Biochemist: How does a nanobody cover exposed aromatic and aliphatic side chains while also accommodating the charges around them? That is the problem at this site on dihydrodipicolinate reductase from Alphaproteobacteria.

The target sequence is: MRAILALVLSLALGNPAFAEGFAQITERDRFVSLIEGRDLTRFGITLNVTPDGRIKGRAFGRDVTGAWRWNGGYFCRDLYWGQMDLGPNCQAVRVQGSTLRFISDQGQGQFADLQLR

The starting nanobody is: EVQLVESGGGVVQPGGSLRLSCAASGFLSDYDGAYWYRQAAGIERELIASIFGEDFTFYVKSVKGRFTISRDNSENTMYLQMNSLRAEDTGLYYCAKSKFPVDDEDEEGDEDNFYWGQGTLVTVSS

A model of the two together, with the target as the first chain:
């Protein structure tokens, strides 16, 4: 067994089967309409994902920098945490209310929930 | 003042596993950053893994999928499970802990604000 999870933004390992109300975002314009002018936040993390394909922010006392593109219905991004290269990942994005759920490995991996503010 | 003591280093064949431990003499908080660094001969010490809270983790690309950082605040200990070891993993492994709670304030994340262990040597035979 060689499948090891890439836990870049994935923190929550909940069991959502009974309360799943997240709708998947498959179109770039829909994603942009949600993030434009707002930050993505949770404890210790503030990120700004801009329509021009940049990611900036802070996480746990270090700068986050990166880039993203929408590819095949996925949010594909490269990230640095300080000087640490976190490597690329393409993520499925789902939304419920003001919460965006980013699911690593094209929806097969672990997920992290961030609030739009 | 917090003291950190690493253990679990040793000599291992390529493909093998080791588990490093880092015992802290003081209280560990979920909001304190905990870190593993490594230093190969002739190279600057590099951050390879960090953990915040129980399971919010960051890994450098070269160890992602092979190494797992964890912590047990009730025992004031953090761990690094190292699997599928390679010759390139040879080096001195240090644990570190931030002196202050981490958040998005200016004074966090600076290595000058860490407590450091003395290091434990890991040798992966070629």
């Amino acid at each position: 067994m060689r499948a090891i999870l890439a836990l870049v933004l994935s923190l929550a390992l909940g069991n959502p089967a009974f309360a799943e109300g997240f709708a998947q975002i498959t179109e770039r314009d829909r994603f942009v309409s949600l993030i434009e002018g707002r930050d993505l936040t949770r404890f210790g993390i503030t990120l700004n994902v801009t329509p021009d394909g940049r990611i900036k922010g802070r996480a746990f006392g270090r700068d986050v920098t990166g880039a993203w593109r929408w590819n095949g219905g996925y949010f594909c991004r490269d990230l640095y945490w300080g000087q640490m290269d976190l490597g690329p990942n393409c993520q499925a994005v789902r939304v419920q209310g003001s919460t965006l759920r980013f699911i690593s490995d094209q929806g097969q991996g672990q997920f992290a929930d961030l609030q739009l503010r | 003042e917090v003291q950190l003591v690493e253990s679990g280093g040793g000599v291992v064949q390529p493909g093998g596993s080791l588990r490093l431990s880092c015992a802290a003499s003081g209280f560990l908080s979920d909001y304190d950053g905990a870190y593993w660094y490594r230093q190969a001969a002739g190279i600057e010490r590099e951050l390879i893994a960090s953990i915040f809270g129980e399971d919010f983790t960051f890994y450098v690309k070269s160890v992602k999928g092979r190494f797992t950082i964890s912590r047990d605040n009730s025992e004031n200990t953090m761990y690094l499970q190292m699997n599928s070891l390679r010759a390139e993993d040879t080096g001195l492994y240090y644990c570190a802990k931030s002196k202050f709670p981490v958040d998005d304030e200016d004074e966090e994340g600076d290595e000058d604000n860490f407590y450091w262990g003395q290091g434990t040597l890991v040798t992966v035979s070629s």

Structural biologist: Everything we say about structures and binding comes from computed predictions, not measurements. Numbering runs sequentially along each chain, with no antibody scheme. At the start, the binder's CDR2 residues F52 and F58 lie against target F60 and W81, and its framework K61 forms a salt bridge with target D85. Each trial is compared with the baseline, the best design so far.

Biochemist: What does E107Y in CDR3 do?

Structural biologist: It ranks far better and becomes the baseline. The glutamate has no stable partner, whereas the tyrosine rests against target F60 and G61 and makes a backbone hydrogen bond to target R58. Replacing an idle acid with a side chain that reaches the surface plausibly helps. The pose also shifts, however, and binder E108 gains a salt bridge to target R58, so the ring itself may not be the cause.

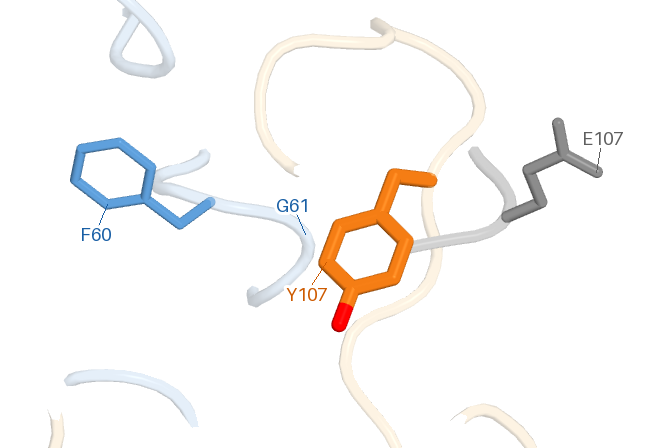
E107Y, with the old binder laid onto the new pose, shows the old side chain in gray, the new in orange, and target F60 and G61 in blue. Dashes in these pictures mark polar contacts in a single prediction; the text goes by what most predictions agree on, which may be fewer bonds.

Biochemist: What about F52Y and F58I in CDR2, with Y107N and G109D in CDR3?

Structural biologist: That variant is far inferior by the score. Y52 keeps both aromatic partners, but I58 and N107 lose target F60. D109 gains a salt bridge to target R62, while the glycine's backbone hydrogen bonds disappear. Poorer coverage of target F60 may outweigh the new charge pair, though no mutation is isolated.

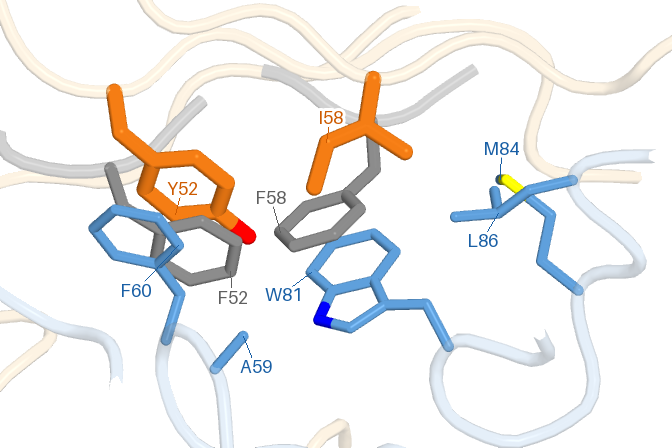
F58I and F52Y are shown with target F60, W81 and L86.

Biochemist: And Y31K in CDR1, together with F58L and G109F?

Structural biologist: These are predicted to improve binding, and all three carry forward. K31 gives up the tyrosine's contact with target F43, and L58 loses target F60 while retaining W81 and L86. F109 keeps the backbone hydrogen bond to target G61 and adds a ring against target R62 and W81. That added surface could compensate for the losses.

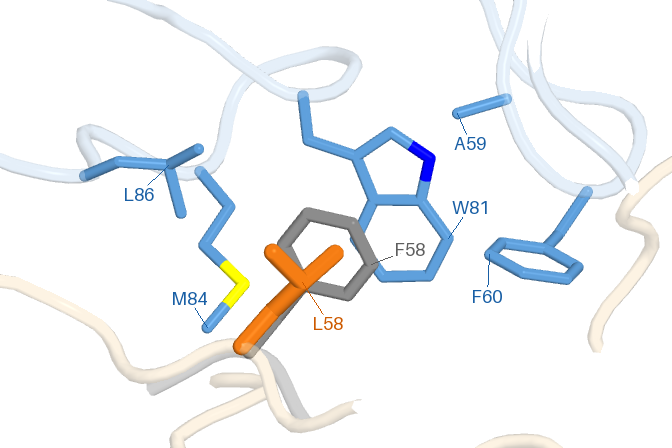
F58L is shown beside target F60, W81 and L86.

Biochemist: How do S50E, Y107F and F109E fare?

Structural biologist: They rank far worse. In the baseline, binder S50 and F109 both touch target W81, and Y107 meets target F60 and G61. The variant has no reliable pose, so its contacts are unknown. Two carboxylates near a tryptophan could be costly to strip of water, but that is only an inference.

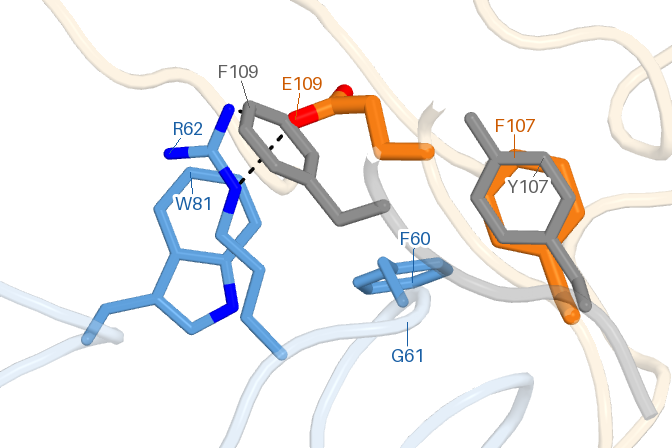
F109E and Y107F appear with target F60, G61, R62 and W81.

Biochemist: What happens with F52V, L58I, Y107G and F109L?

Structural biologist: The result is far less likely to bind, by the model, and cannot be placed on the target with confidence. It removes three rings that together cover target F60, G61, R62 and W81. Their smaller replacements may leave too little complementary surface.

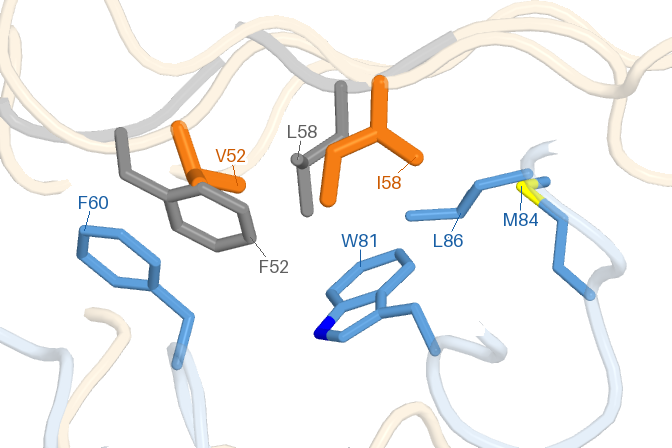
L58I and F52V are drawn with target F60, W81, M84 and L86.

Biochemist: And F52I, L58T and Y107N?

Structural biologist: This trial ranks worse. I52 and T58 keep their predecessors' partners, but N107 only grazes target F60 and G61. The pose shifts, and binder F56 trades target R42 for W81. Looser packing could explain the decline, without singling out one position.

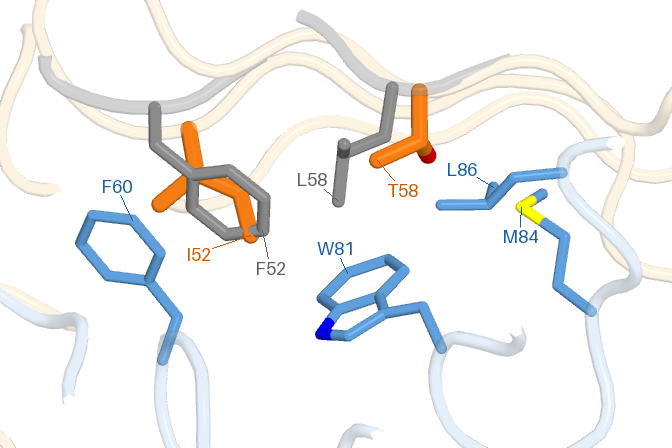
L58T and F52I appear beside target F60, W81, M84 and L86.

Biochemist: What comes of S50P and G53N in CDR2, plus F109L?

Structural biologist: They are predicted to impair binding greatly. P50 still meets target W81, N53 brushes target F43, and L109 retains the phenylalanine's partners. The pose moves, and binder F56 loses target R42. These contacts hardly explain so large a drop; adding proline and removing glycine may strain the backbone.

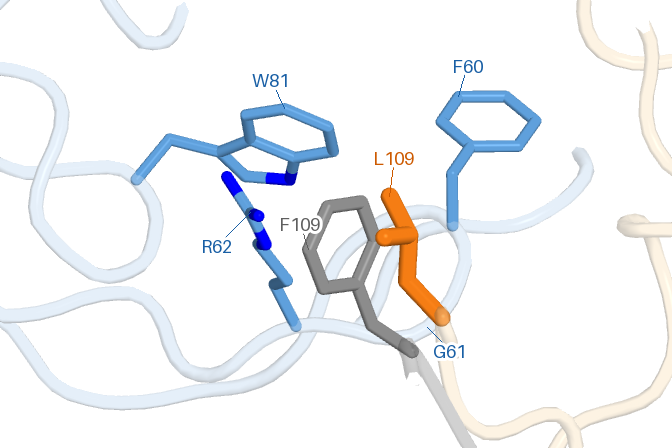
F109L is shown with target F60, G61, R62 and W81.

Biochemist: What does F109L do alone?

Structural biologist: It is inferior by the score, so F109 stays. Leucine preserves the backbone hydrogen bond to target G61 and still touches target R62 and W81. A flat ring probably fits arginine and tryptophan better than a branched chain does. The larger drop in the previous trial suggests that S50P, G53N or both carry a further cost.

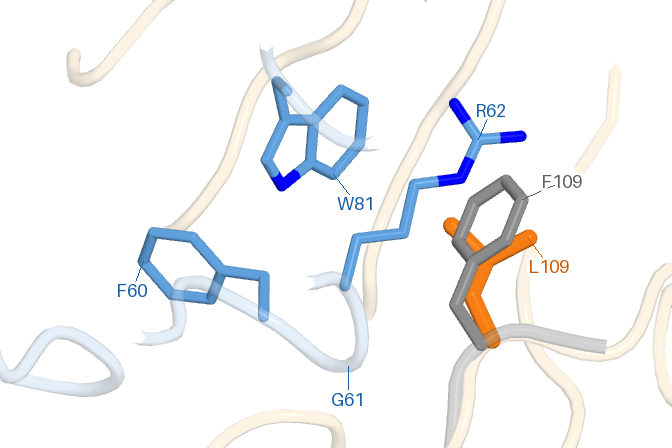
The single mutation F109L appears among target F60, G61, R62 and W81.

Biochemist: What about Y35I in CDR1?

Structural biologist: It ranks far worse. The tyrosine has only a glancing contact with target W81, and isoleucine has no steady partner. Binder S50 also loses target W81, while binder D55 gains a salt bridge to target R42. I infer that Y35 supports the neighboring binding surface, which would make it more important than its direct contact suggests.

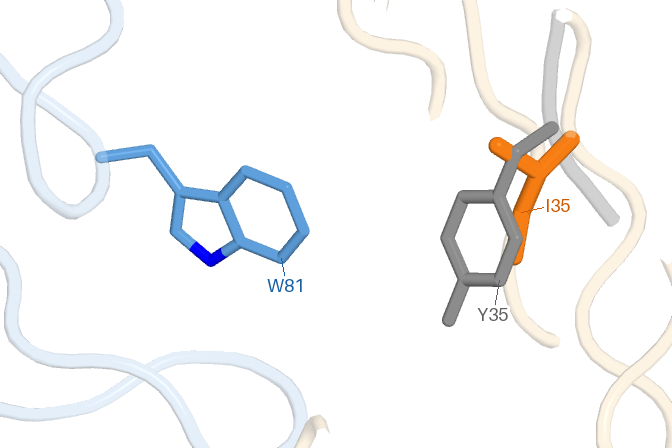
Y35I is drawn beside target W81.

Biochemist: And Y107R?

Structural biologist: The ranking is essentially unchanged, and the baseline keeps tyrosine. Y107 lies against target F60 and G61, whereas arginine only skims target R58 and G61. The contacts do not explain this tolerance, but a ring at 107 is evidently dispensable in this background.

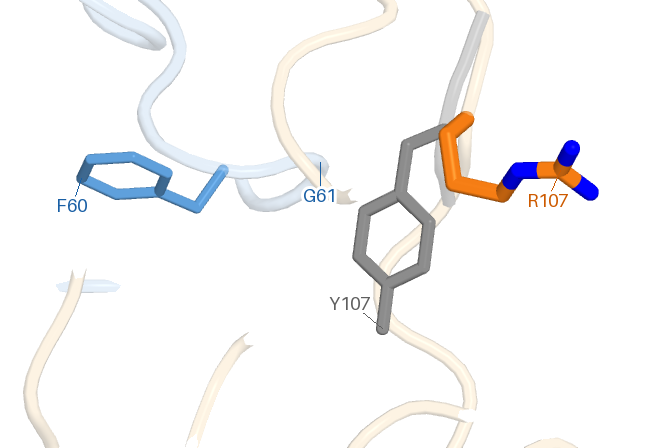
Y107R is shown with target F60 and G61.

Biochemist: How do F56I, L58F and Y59L in CDR2 fare with F100P in CDR3?

Structural biologist: The combination is superior by the score and becomes the baseline. Restored F58 reaches target F60 as well as W81 and L86. I56 keeps target R42 and F60 but loses I45. Position 59 remains peripheral, and 100 has no stable contact before or after. In the shifted pose, binder D55 pairs with target R42, binder K64 hydrogen bonds to the backbone of target P88, and Y107 reaches target F43, though some other CDR3 contacts lapse. The wider reach of F58 is a plausible contributor, but the credit belongs to the set.

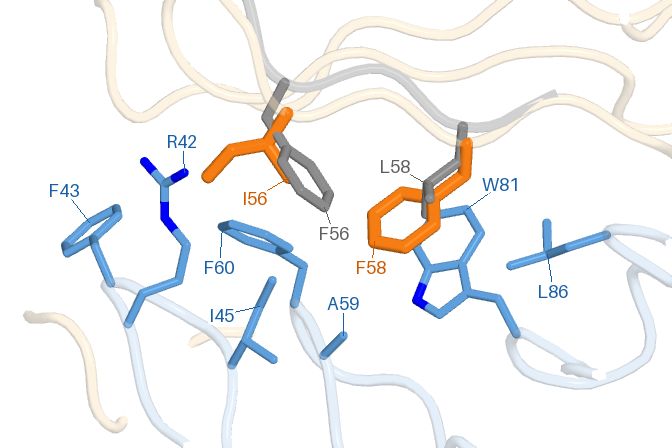
L58F and F56I appear with target R42, I45, F60, W81 and L86.

Biochemist: What follows from F52N, D55E, F58N and E108D?

Structural biologist: By the model, this variant is far less likely to bind, and no dependable pose emerges. The acid swaps keep their charge but alter its reach, including at the salt bridge to target R42. I suspect the asparagines more, since small polar amides are poor substitutes for two rings against target F60 and W81.

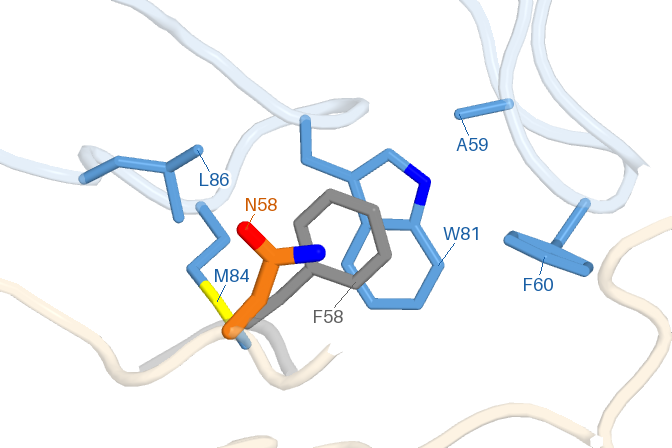
F58N, with the variant laid onto the earlier design's pose, is shown near target F60, W81 and L86.

Biochemist: And F52I, L59I, D104I and Y107F?

Structural biologist: They rank far worse. I52 loses target F60 and scarcely reaches W81, while F107 loses target F43 and only brushes F60. Positions 59 and 104 lose their faint contacts. The pose shifts, and the links to target R42 and P88 go too, suggesting a broad loosening of the interface.

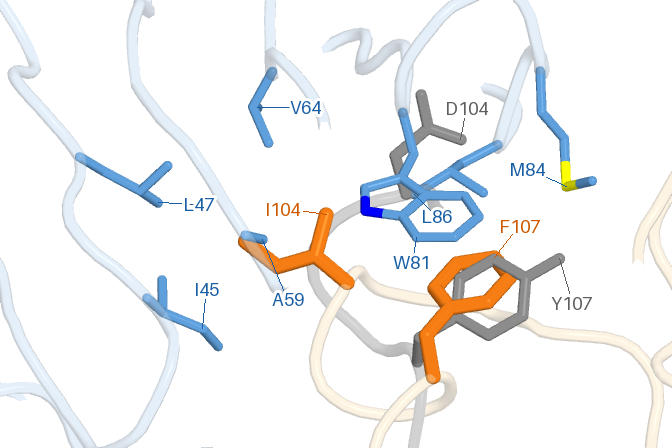
Y107F and D104I, with the old binder laid onto the new pose, appear with target residues including I45, A59, W81 and L86.

Biochemist: What about F52N, F58P, D104L and Y107R?

Structural biologist: This set is predicted to impair binding severely and leaves the pose uncertain. Arginine at 107 is tolerated in an earlier baseline, so losing the binder's F52 and F58 rings from target F60 and W81 seems the likelier cause. Proline may also distort CDR2.

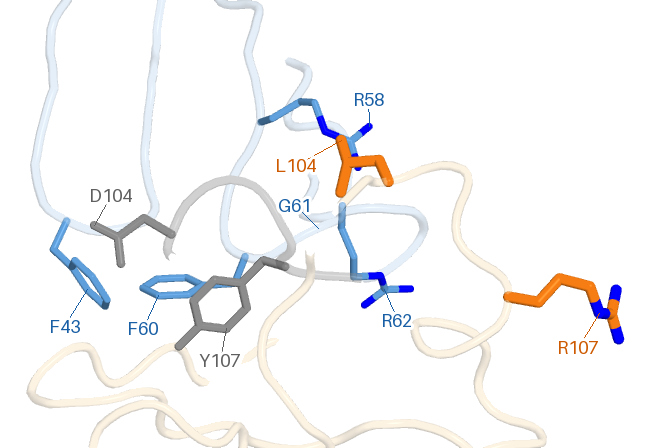
D104L and Y107R, with the variant laid onto the earlier design's pose, are drawn with target F43, R58, F60, G61 and R62.

Biochemist: How do K31D, L59W and Y107S compare?

Structural biologist: They are far inferior by the score. Position 31 touches target F43 as either lysine or aspartate here, and W59 stays as peripheral as leucine. S107 loses target F43 and F60, merely grazing target R58 and G61 as the pose shifts. Serine may be too short, though the charge reversal or the bulky tryptophan could also matter.

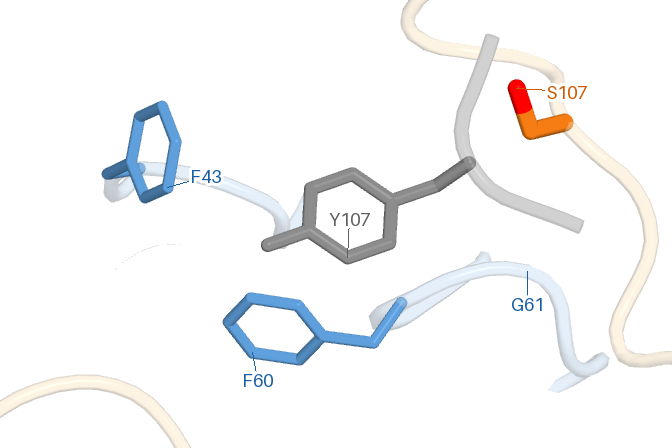
Y107S is shown beside target F43, F60 and G61.

Biochemist: Which design ranks highest overall?

Structural biologist: The one carrying Y31K, F56I, Y59L, F100P, E107Y and G109F, with phenylalanine back at 58. It ranks far better than the start, and its interface is predicted with confidence.

Its sequence is: EVQLVESGGGVVQPGGSLRLSCAASGFLSDKDGAYWYRQAAGIERELIASIFGEDITFLVKSVKGRFTISRDNSENTMYLQMNSLRAEDTGLYYCAKSKPPVDDEDYEFDEDNFYWGQGTLVTVSS

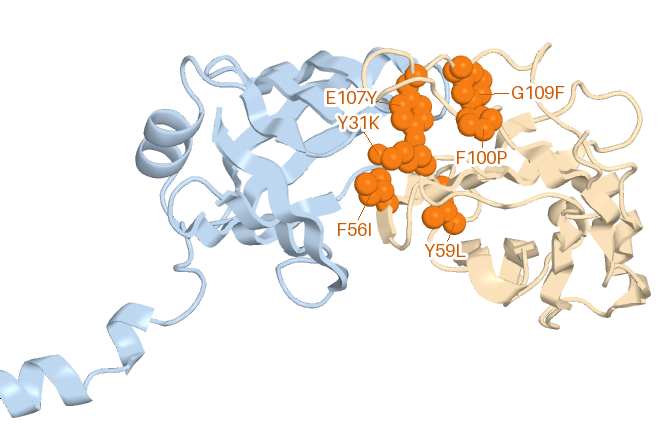
The whole final complex shows the target in pale blue, the binder in pale orange, and side chains that differ from the start as orange spheres.

Biochemist: So what does this target want from a binder?

Structural biologist: The predictions favor a hydrophobic center, with binder F52 and F58 over target F60 and W81, although leucine at 58 also appears in an improved design. In CDR3 they prefer phenylalanine to leucine at 109, beside target R62, and tyrosine to glutamate at 107, where arginine does about as well in one background. They also favor keeping binder Y35 and, less certainly, the small S50.

Around that center, binder L47 and V60 cover target M84, binder D55 and K61 pair with target R42 and D85 respectively, and binder K64 hydrogen bonds to the target backbone. The predictions argue against small or polar replacements at 52 and 58, short side chains at 107, and acids at 50 or 109, though those warnings all rest on mutations made in combination.